Q: What is the chemical problem at this site?

A: One face offers very different things side by side: open strand edges that want backbone partners, greasy patches that want nonpolar side chains, and acidic groups that want positive charge or hydrogen bonds. A binder has to serve each without spoiling its neighbor.

Q: Which proteins are we discussing?

A: The target is a DUF4394 domain-containing protein from Hymenobacter siberiensis, perhaps only one domain of it. The binder is a 74-residue miniprotein.

Q: Here are the two starting sequences.
Target: MFALGYVAATTQVQLYILNATTGALTTVGTALTLNLGTNTTRIGFDFNPTLDRIRLTDNNKSNFRLNPTNGALAATDGNLAYATTDANAAATPNIGAVAYTNSMAGPLATATTLYNYDLSLNILTTQNPPNNGTLNAVGASGITANATASSLDMDIYSSVAGTNTACALQKQSL
Starting binder: MLSHFDSDDNTVTVIFFLKDGGTFAIKEFDVPPDSADTVVKVNAAPRALRELERKTFEEAAAFARERGLELVRL

Co-folded model of the target and the binder:
Amino acid sequence: MFALGYVAATTQVQLYILNATTGALTTVGTALTLNLGTNTTRIGFDFNPTLDRIRLTDNNKSNFRLNPTNGALAATDGNLAYATTDANAAATPNIGAVAYTNSMAGPLATATTLYNYDLSLNILTTQNPPNNGTLNAVGASGITANATASSLDMDIYSSVAGTNTACALQKQSL
Amino acid sequence: MLSHFDSDDNTVTVIFFLKDGGTFAIKEFDVPPDSADTVVKVNAAPRALRELERKTFEEAAAFARERGLELVRL
Repeated sequence: MFALGYVAATTQVQLYILNATTGALTTVGTALTLNLGTNTTRIGFDFNPTLDRIRLTDNNKSNFRLNPTNGALAATDGNLAYATTDANAAATPNIGAVAYTNSMAGPLATATTLYNYDLSLNILTTQNPPNNGTLNAVGASGITANATASSLDMDIYSSVAGTNTACALQKQSL
Repeated sequence: MLSHFDSDDNTVTVIFFLKDGGTFAIKEFDVPPDSADTVVKVNAAPRALRELERKTFEEAAAFARERGLELVRL
């Protein structure tokens, strides 16, 4: 398992291997100076199933790729923005979680779609092209993100290519 | 893989999908309070995860509720 560490005060990002039995953290490469903003619970972090790359986003439209082998910044990608043709074109993206489809065991997937959760609109979006940061609304999530807890995570389960289920985990509202 | 970091208790709850489709495994970890970095998210490479315990979605959702968390299908 991988864990992402972030210290907002110093803008330090550290990738870790997390031991599934003990919970021990082992660093992957050296820490990065990378500003993910001040909202440490609103960071998108997922592994691309078609390539050896991590997608990293924040709720201030930052969009990055990391190299999971050495913990290095692989790219600074285009800021997250709704497509000009999208119904939400005037909205500022507030992305708190990201997930790729077709994340399966074994061989790398041949295709994937990157989804985002917008915490302000409570919608799912696609991000396509992923490296341009272009968002298109898919639809309402069916839930409301807890504004005070702001710790929503999202993942997509794939049993086989093209069979995907999205789940979310958040702190309950009081 | 779904994760939640509780800054009050320095714990990480991880709920991850098993390769057999629709079964969940749950792990909970104590993060040392003297850690130099704050753990914000946990995830895995697109590989088979070690199966520790098999749970239904309803069982995983009950476990999440016991910790003040909400697990939902979107």
How are swaps judged?

A: The complexes are computer models, and the effects on binding are predictions scored from those models, not measurements. Whether any design really binds is unknown. Each round changes the working design, meaning the best so far.

Q: The first round pairs K41R with A44D. The binder's Lys41 forms a salt bridge with target Asp153 and bonds to the backbone of Leu152, while Ala44 only grazes Phe47. What happens?

A: The pair is predicted to improve binding, so both swaps are carried forward. Arg41 keeps the salt bridge and adds hydrogen bonds to the backbone of target Thr41, Ile43 and Gly96. Asp44 makes only light contact with Met1 and Phe47. Arginine's greater capacity for hydrogen bonding probably suits this spot, though the pair was not separated.

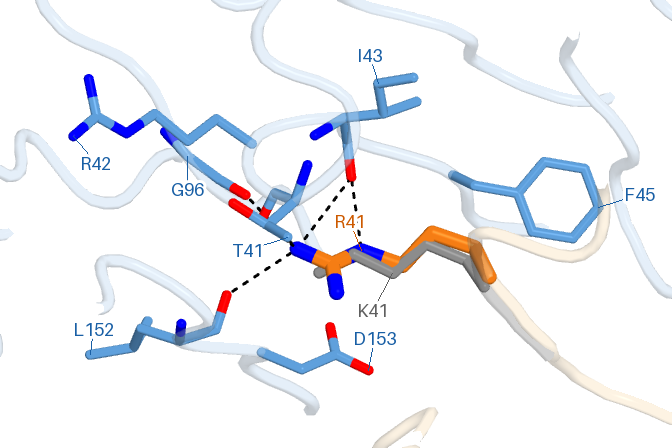
K41R in close-up, with the old side chain gray, the new one orange, and target residues including Ile43, Gly96 and Asp153 blue. Here and below, any dashes link polar atoms that lie close in one sampled model; the description keeps to bonds found in a majority of the models.

Q: Next come G22L and L69S. Gly22 has a backbone hydrogen bond to target Tyr157; Leu69 packs against Leu169 and Lys171.

A: Together they are predicted to be very harmful, and the working design stays as it was. Leu22 finds no lasting contact on the target, and Ser69 keeps Leu169 but loses Lys171. A small polar side chain probably covers this partly greasy patch poorly.

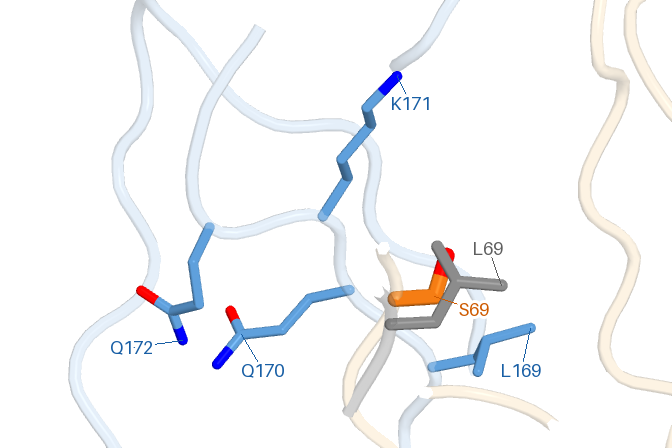
L69S in close-up, beside target Leu169 and Lys171.

Q: What about G22K, N43R and D44Q? Gly22 still bonds to Tyr157 through its backbone, Asn43 hydrogen-bonds to target Asp46, and Asp44 grazes Met1 and Phe47.

A: Binding is predicted to be badly impaired, so none of the three is kept. Yet Arg43 gains salt bridges with target Asp46, Asp153 and Asp155, and Gln44 packs on Met1. Lys22 touches nothing steadily. The contacts don't explain so large a loss.

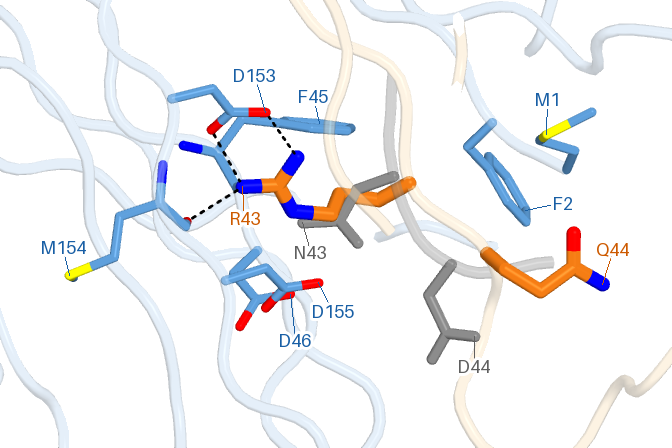
N43R and D44Q in close-up, with target Met1, Asp46, Asp153 and Asp155.

Q: Now three leucines become phenylalanines: L18F, L69F and L71F. Leu18 brushes Tyr157, Leu69 packs on Leu169 and Lys171, and Leu71 lightly touches Cys167, Ala168 and Leu169.

A: This trio is predicted to be harmless, with no real change, and the working design stands. Phe69 keeps its predecessor's contacts, Phe71 settles on Cys167, and Phe18 still only brushes Tyr157. All three swaps keep a large nonpolar side chain, which may be why little changes.

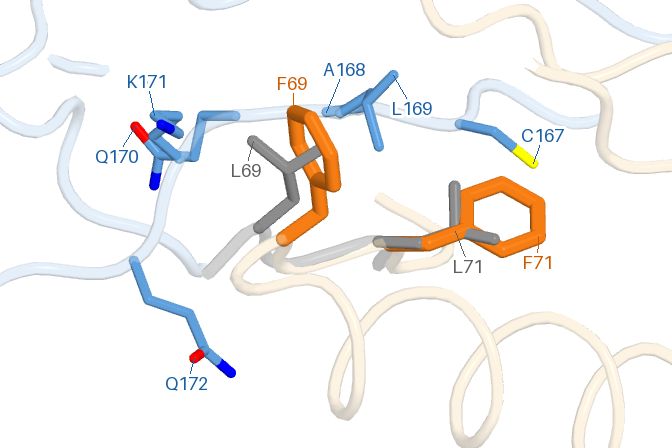
L69F and L71F in close-up, near target Cys167, Leu169 and Lys171.

Q: The next round is T38V with L71K. Thr38 pairs backbone to backbone with target Tyr6 and packs on Val7; Leu71 lies lightly against Cys167, Ala168 and Leu169.

A: A large loss is predicted, and neither swap is adopted. The model no longer places the binder reliably, so the new contacts can't be read. One plausible cause is Lys71, which brings a charge to a largely nonpolar patch, but T38V may share the blame.

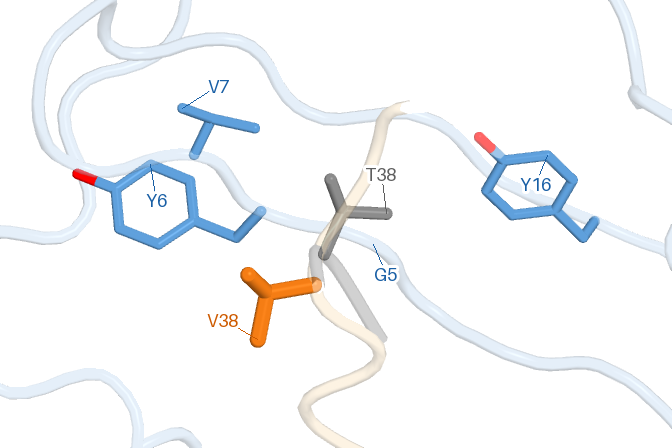
T38V in close-up, with target Tyr6, Val7 and Tyr16.

Q: Then F16V and V72E. Phe16 packs on target Met1. Val72 packs on Ile143 and Ala168 and pairs with Ala168 through the backbone.

A: The combination is predicted to impair binding, and the working design is unchanged. Val16 loses its hold on Met1. Glu72 keeps the backbone pairing and Ile143, but no longer packs on Ala168. A charged group probably sits uneasily against these nonpolar neighbors.

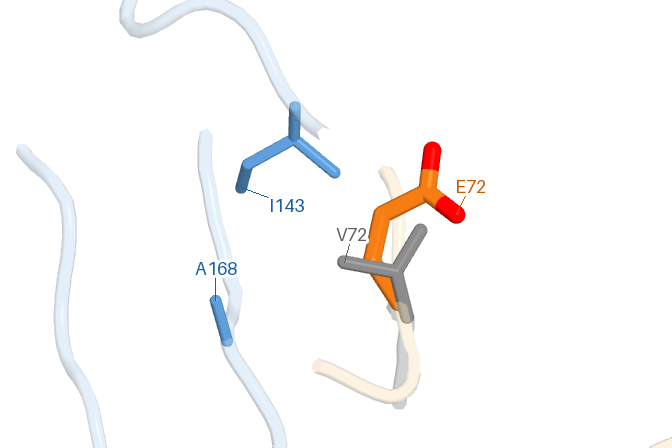
V72E in close-up, with target Ile143 and Ala168.

Q: K19P and L69A come next. Lys19's side chain hydrogen-bonds to the backbone of target Ala105, and its own backbone bonds to Tyr157. Leu69 packs on Leu169 and Lys171, with a backbone bond to Gln172.

A: These are predicted to be harmful, so both are dropped. Pro19 keeps the Tyr157 bond but loses Ala105. Ala69 still reaches Leu169 and Lys171, without the bond to Gln172. Alanine's smaller nonpolar surface may be part of the cost.

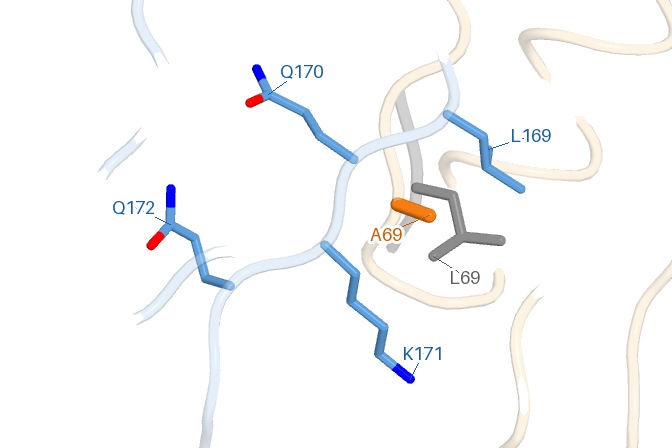
L69A in close-up, with target Leu169, Lys171 and Gln172.

Q: What do F17R, A45R and V72T do? Phe17 packs on Asp155, Tyr157 and Cys167; Ala45 has no steady contact; Val72 packs on Ile143 and Ala168.

A: Binding is predicted to improve, and all three swaps join the working design. Arg45 forms a salt bridge with target Asp52 and packs on Phe2, Phe47 and Pro68. Arg17 keeps only Tyr157, and Thr72 keeps Ile143 and the backbone pairing with Ala168. The new charge pairing at Asp52 is a likely contributor, but no swap was tested alone.

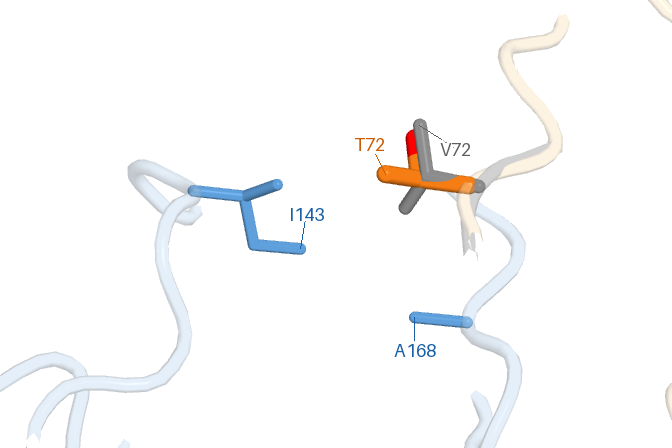
V72T in close-up, with target Ile143 and Ala168.

Q: Next, N43R with L49H. Asn43 hydrogen-bonds to target Asp46 and packs on Phe45 and Phe47, while Leu49 has no steady contact.

A: The prediction is impaired binding, and the working design keeps Asn43 and Leu49. Arg43 again forms salt bridges with Asp46, Asp153 and Asp155, while His49 still touches nothing steadily. The added contacts look favorable, so they don't account for the loss.

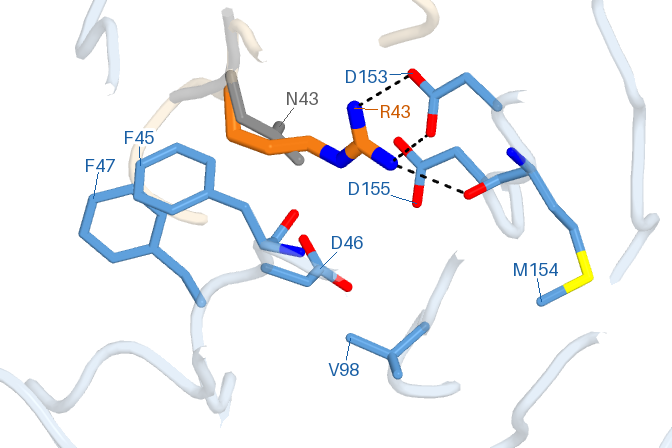
N43R in close-up, with target Asp46, Asp153 and Asp155.

Q: A36D and E70T follow. Ala36 has no lasting contact; Glu70 pairs through its backbone with target Gln170.

A: They are predicted to be harmless, neither helping nor hurting, and are not carried forward. Thr70 keeps the backbone pairing, Asp36 brushes Val7, and the neighboring Asp37 gains a hydrogen bond to target Tyr16. The backbone pairing doesn't depend on glutamate's charge, which may be why E70T is tolerated.

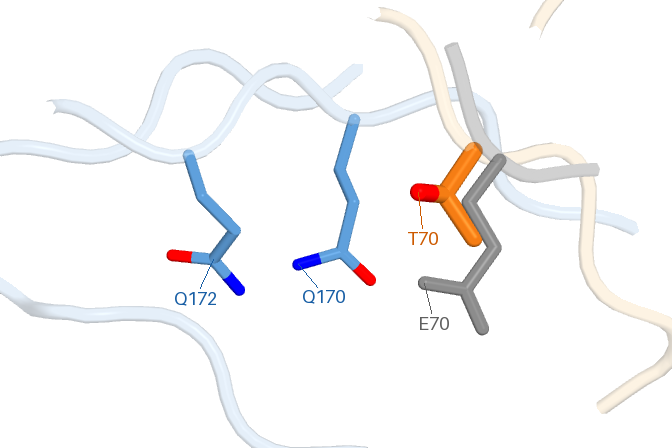
E70T in close-up, with target Gln170 and Gln172.

Q: How about K19T, R41K and L69K? Lys19 packs on Ala105. Arg41 holds Asp153 and bonds to the backbone of four target residues. Leu69 packs on Leu169 and Lys171.

A: As a set they are predicted to be harmful, and the working design stays put. Lys41 keeps the salt bridge but loses the bonds to the backbone of Thr41 and Gly96. Thr19 and Lys69 make only light contact. Lysine's smaller capacity for hydrogen bonding is one likely cost.

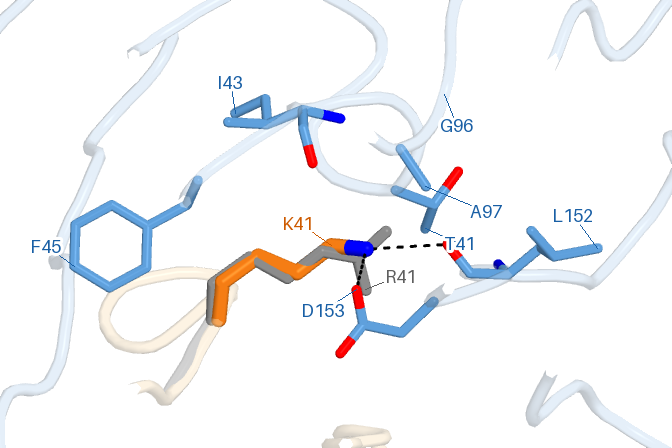
R41K in close-up, with target Thr41, Gly96 and Asp153.

Q: The next set is L2Q, K27Q and F57L. Leu2 packs across Asp153, Met154, Asp155, Cys167, Ala168 and Leu169. Lys27 bonds to the backbone of Ala20, and Phe57 has no steady contact.

A: Binding is predicted to suffer greatly, so all three are rejected. Gln2 gains hydrogen bonds to Tyr157 and to the backbone of Asp153 and Cys167, but loses Ala168. Gln27 keeps its bond, and Leu57 brushes Cys167. Putting a polar group in a largely greasy pocket probably costs more than those bonds return.

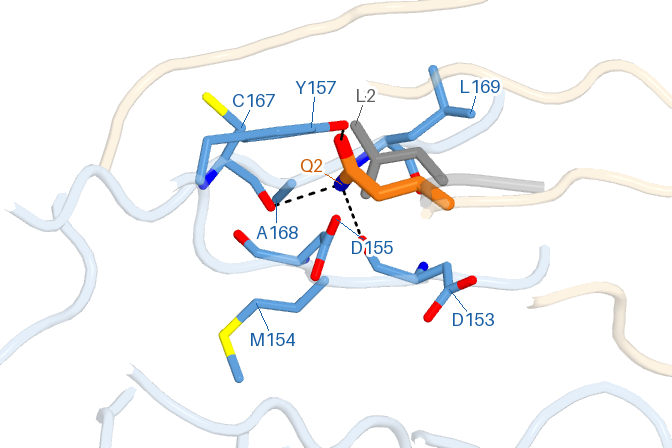
L2Q in close-up, with target Met154, Tyr157, Cys167 and Leu169.

Q: Now M1L, T38Q and N43D. The binder's Met1 packs on the target's Met1, Thr38 pairs with Tyr6 and packs on Val7, and Asn43 hydrogen-bonds to Asp46.

A: A large impairment is predicted, and nothing is carried forward. Leu1 keeps its contacts, and Gln38 even gains a hydrogen bond to Tyr16. Asp43, however, loses the bond to Asp46 and sits near it with the same negative charge, a likely source of repulsion.

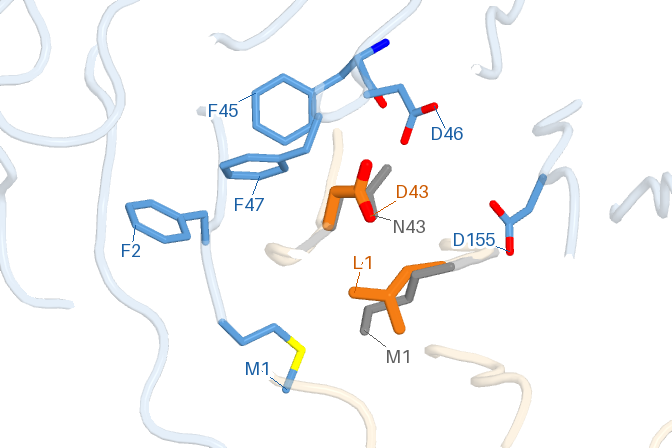
N43D and M1L in close-up, with target Met1, Phe45 and Asp46.

Q: V12L, D44N and T72V are next. Val12 has no steady contact, Asp44 packs on target Met1, and Thr72 packs on Ile143.

A: Together they are predicted to impair binding, so the working design retains Val12, Asp44 and Thr72. Val72 regains packing on Ala168, Asn44 stays on Met1, and Leu12 brushes Leu18. No contact is lost at these positions, so the contacts leave the result unexplained.

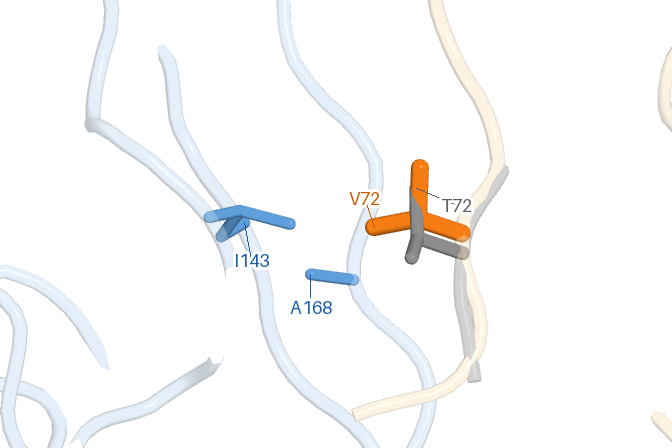
T72V in close-up, with target Ile143 and Ala168.

Q: And V39I, L49H and E70T? Val39 lightly touches Ala3, Leu4, Gly5 and Leu25; Leu49 touches nothing steadily; Glu70 pairs with Gln170 through its backbone.

A: This set is predicted to be helpful and becomes the new working design. Ile39 packs on Ala3, Tyr16 and Leu25. His49 remains without steady contact, and Thr70 keeps its pairing. Isoleucine's extra nonpolar bulk probably helps fill this area, though the other swaps may contribute.

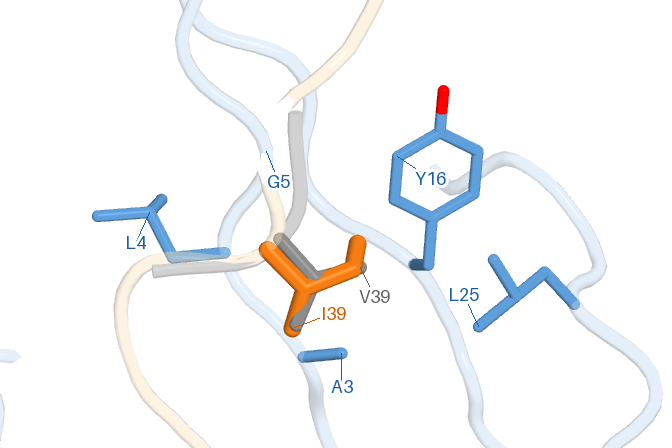
V39I in close-up, with target Ala3, Tyr16 and Leu25.

Q: Next, L18S, T38V and N43R. Leu18 brushes Tyr157, Thr38 pairs with Tyr6, and Asn43 hydrogen-bonds to Asp46.

A: The predicted effect is very harmful, and all three are set aside. Ser18 loses its light contact, Val38 keeps the backbone pairing, and Arg43 forms the same three salt bridges with Asp46, Asp153 and Asp155. Nothing in these contacts explains the size of the drop.

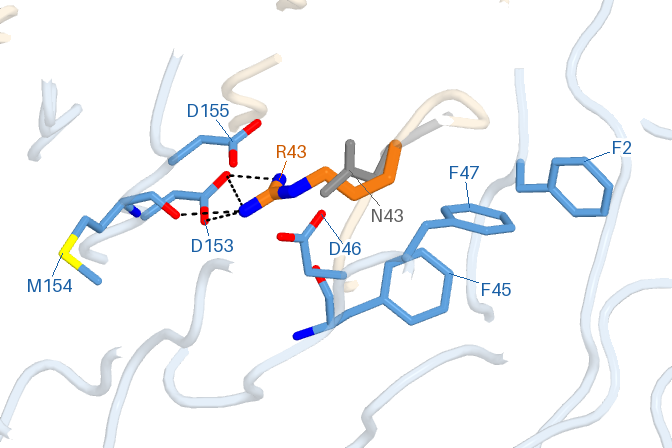
N43R in close-up, with target Asp46, Asp153 and Asp155.

Q: Then A36S with T70E. Ala36 brushes Val7, and Thr70 pairs with Gln170.

A: Binding is predicted to be impaired, so Ala36 and Thr70 stay. Ser36 still brushes Val7, and Glu70 keeps the backbone pairing. Nearby backbone bonds to Gln172 even return, so the contacts give no clear reason.

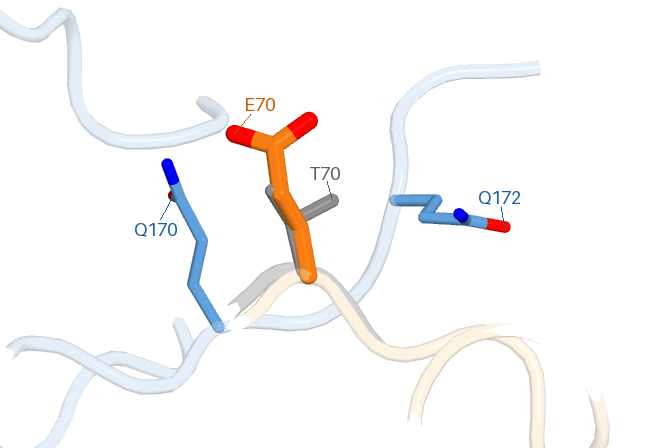
T70E in close-up, with target Gln170 and Gln172.

Q: Which design is best overall?

A: The one set by V39I, L49H and E70T, which also carries K41R, A44D, F17R, A45R and V72T. It is predicted to bind far better than the starting design.
Final binder: MLSHFDSDDNTVTVIFRLKDGGTFAIKEFDVPPDSADTIVRVNDRPRAHRELERKTFEEAAAFARERGLTLTRL

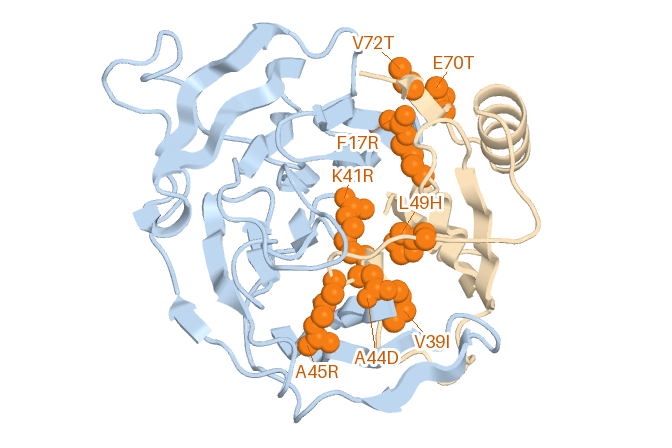
The whole final complex, with the target pale blue, the binder pale orange, and side chains that differ from the start shown as orange spheres.

Q: So what does this target want from a binder?

A: The predictions favor nonpolar side chains on the greasy patches. Leu2 spans Met154, Cys167 and Leu169, and Ile39 packs on Ala3, Tyr16 and Leu25. Position 69 favors a large nonpolar group: leucine serves, phenylalanine is tolerated, and serine, alanine and lysine all appear in losing sets. Position 71 accepts phenylalanine, while lysine there coincides with a failed model.

Positive charge is favored where it meets acid without disturbing a good fit: Arg41 at Asp153, and Arg45 at Asp52. Position 43 is the warning. Asparagine is favored beside Asp46; arginine fares badly in three different sets despite its salt bridges, and aspartate brings like charge.

Along the strand edges, backbone pairing matters but isn't enough. Thr38 is best left alone, since valine and glutamine appear only in heavily losing sets. Thr72 is favored over valine, and glutamate is best avoided there. Thr70 looks acceptable, perhaps better than glutamate. Lys19 and Gly22 are also safer unchanged. Most swaps were tested in company, so these single-position lessons remain tentative.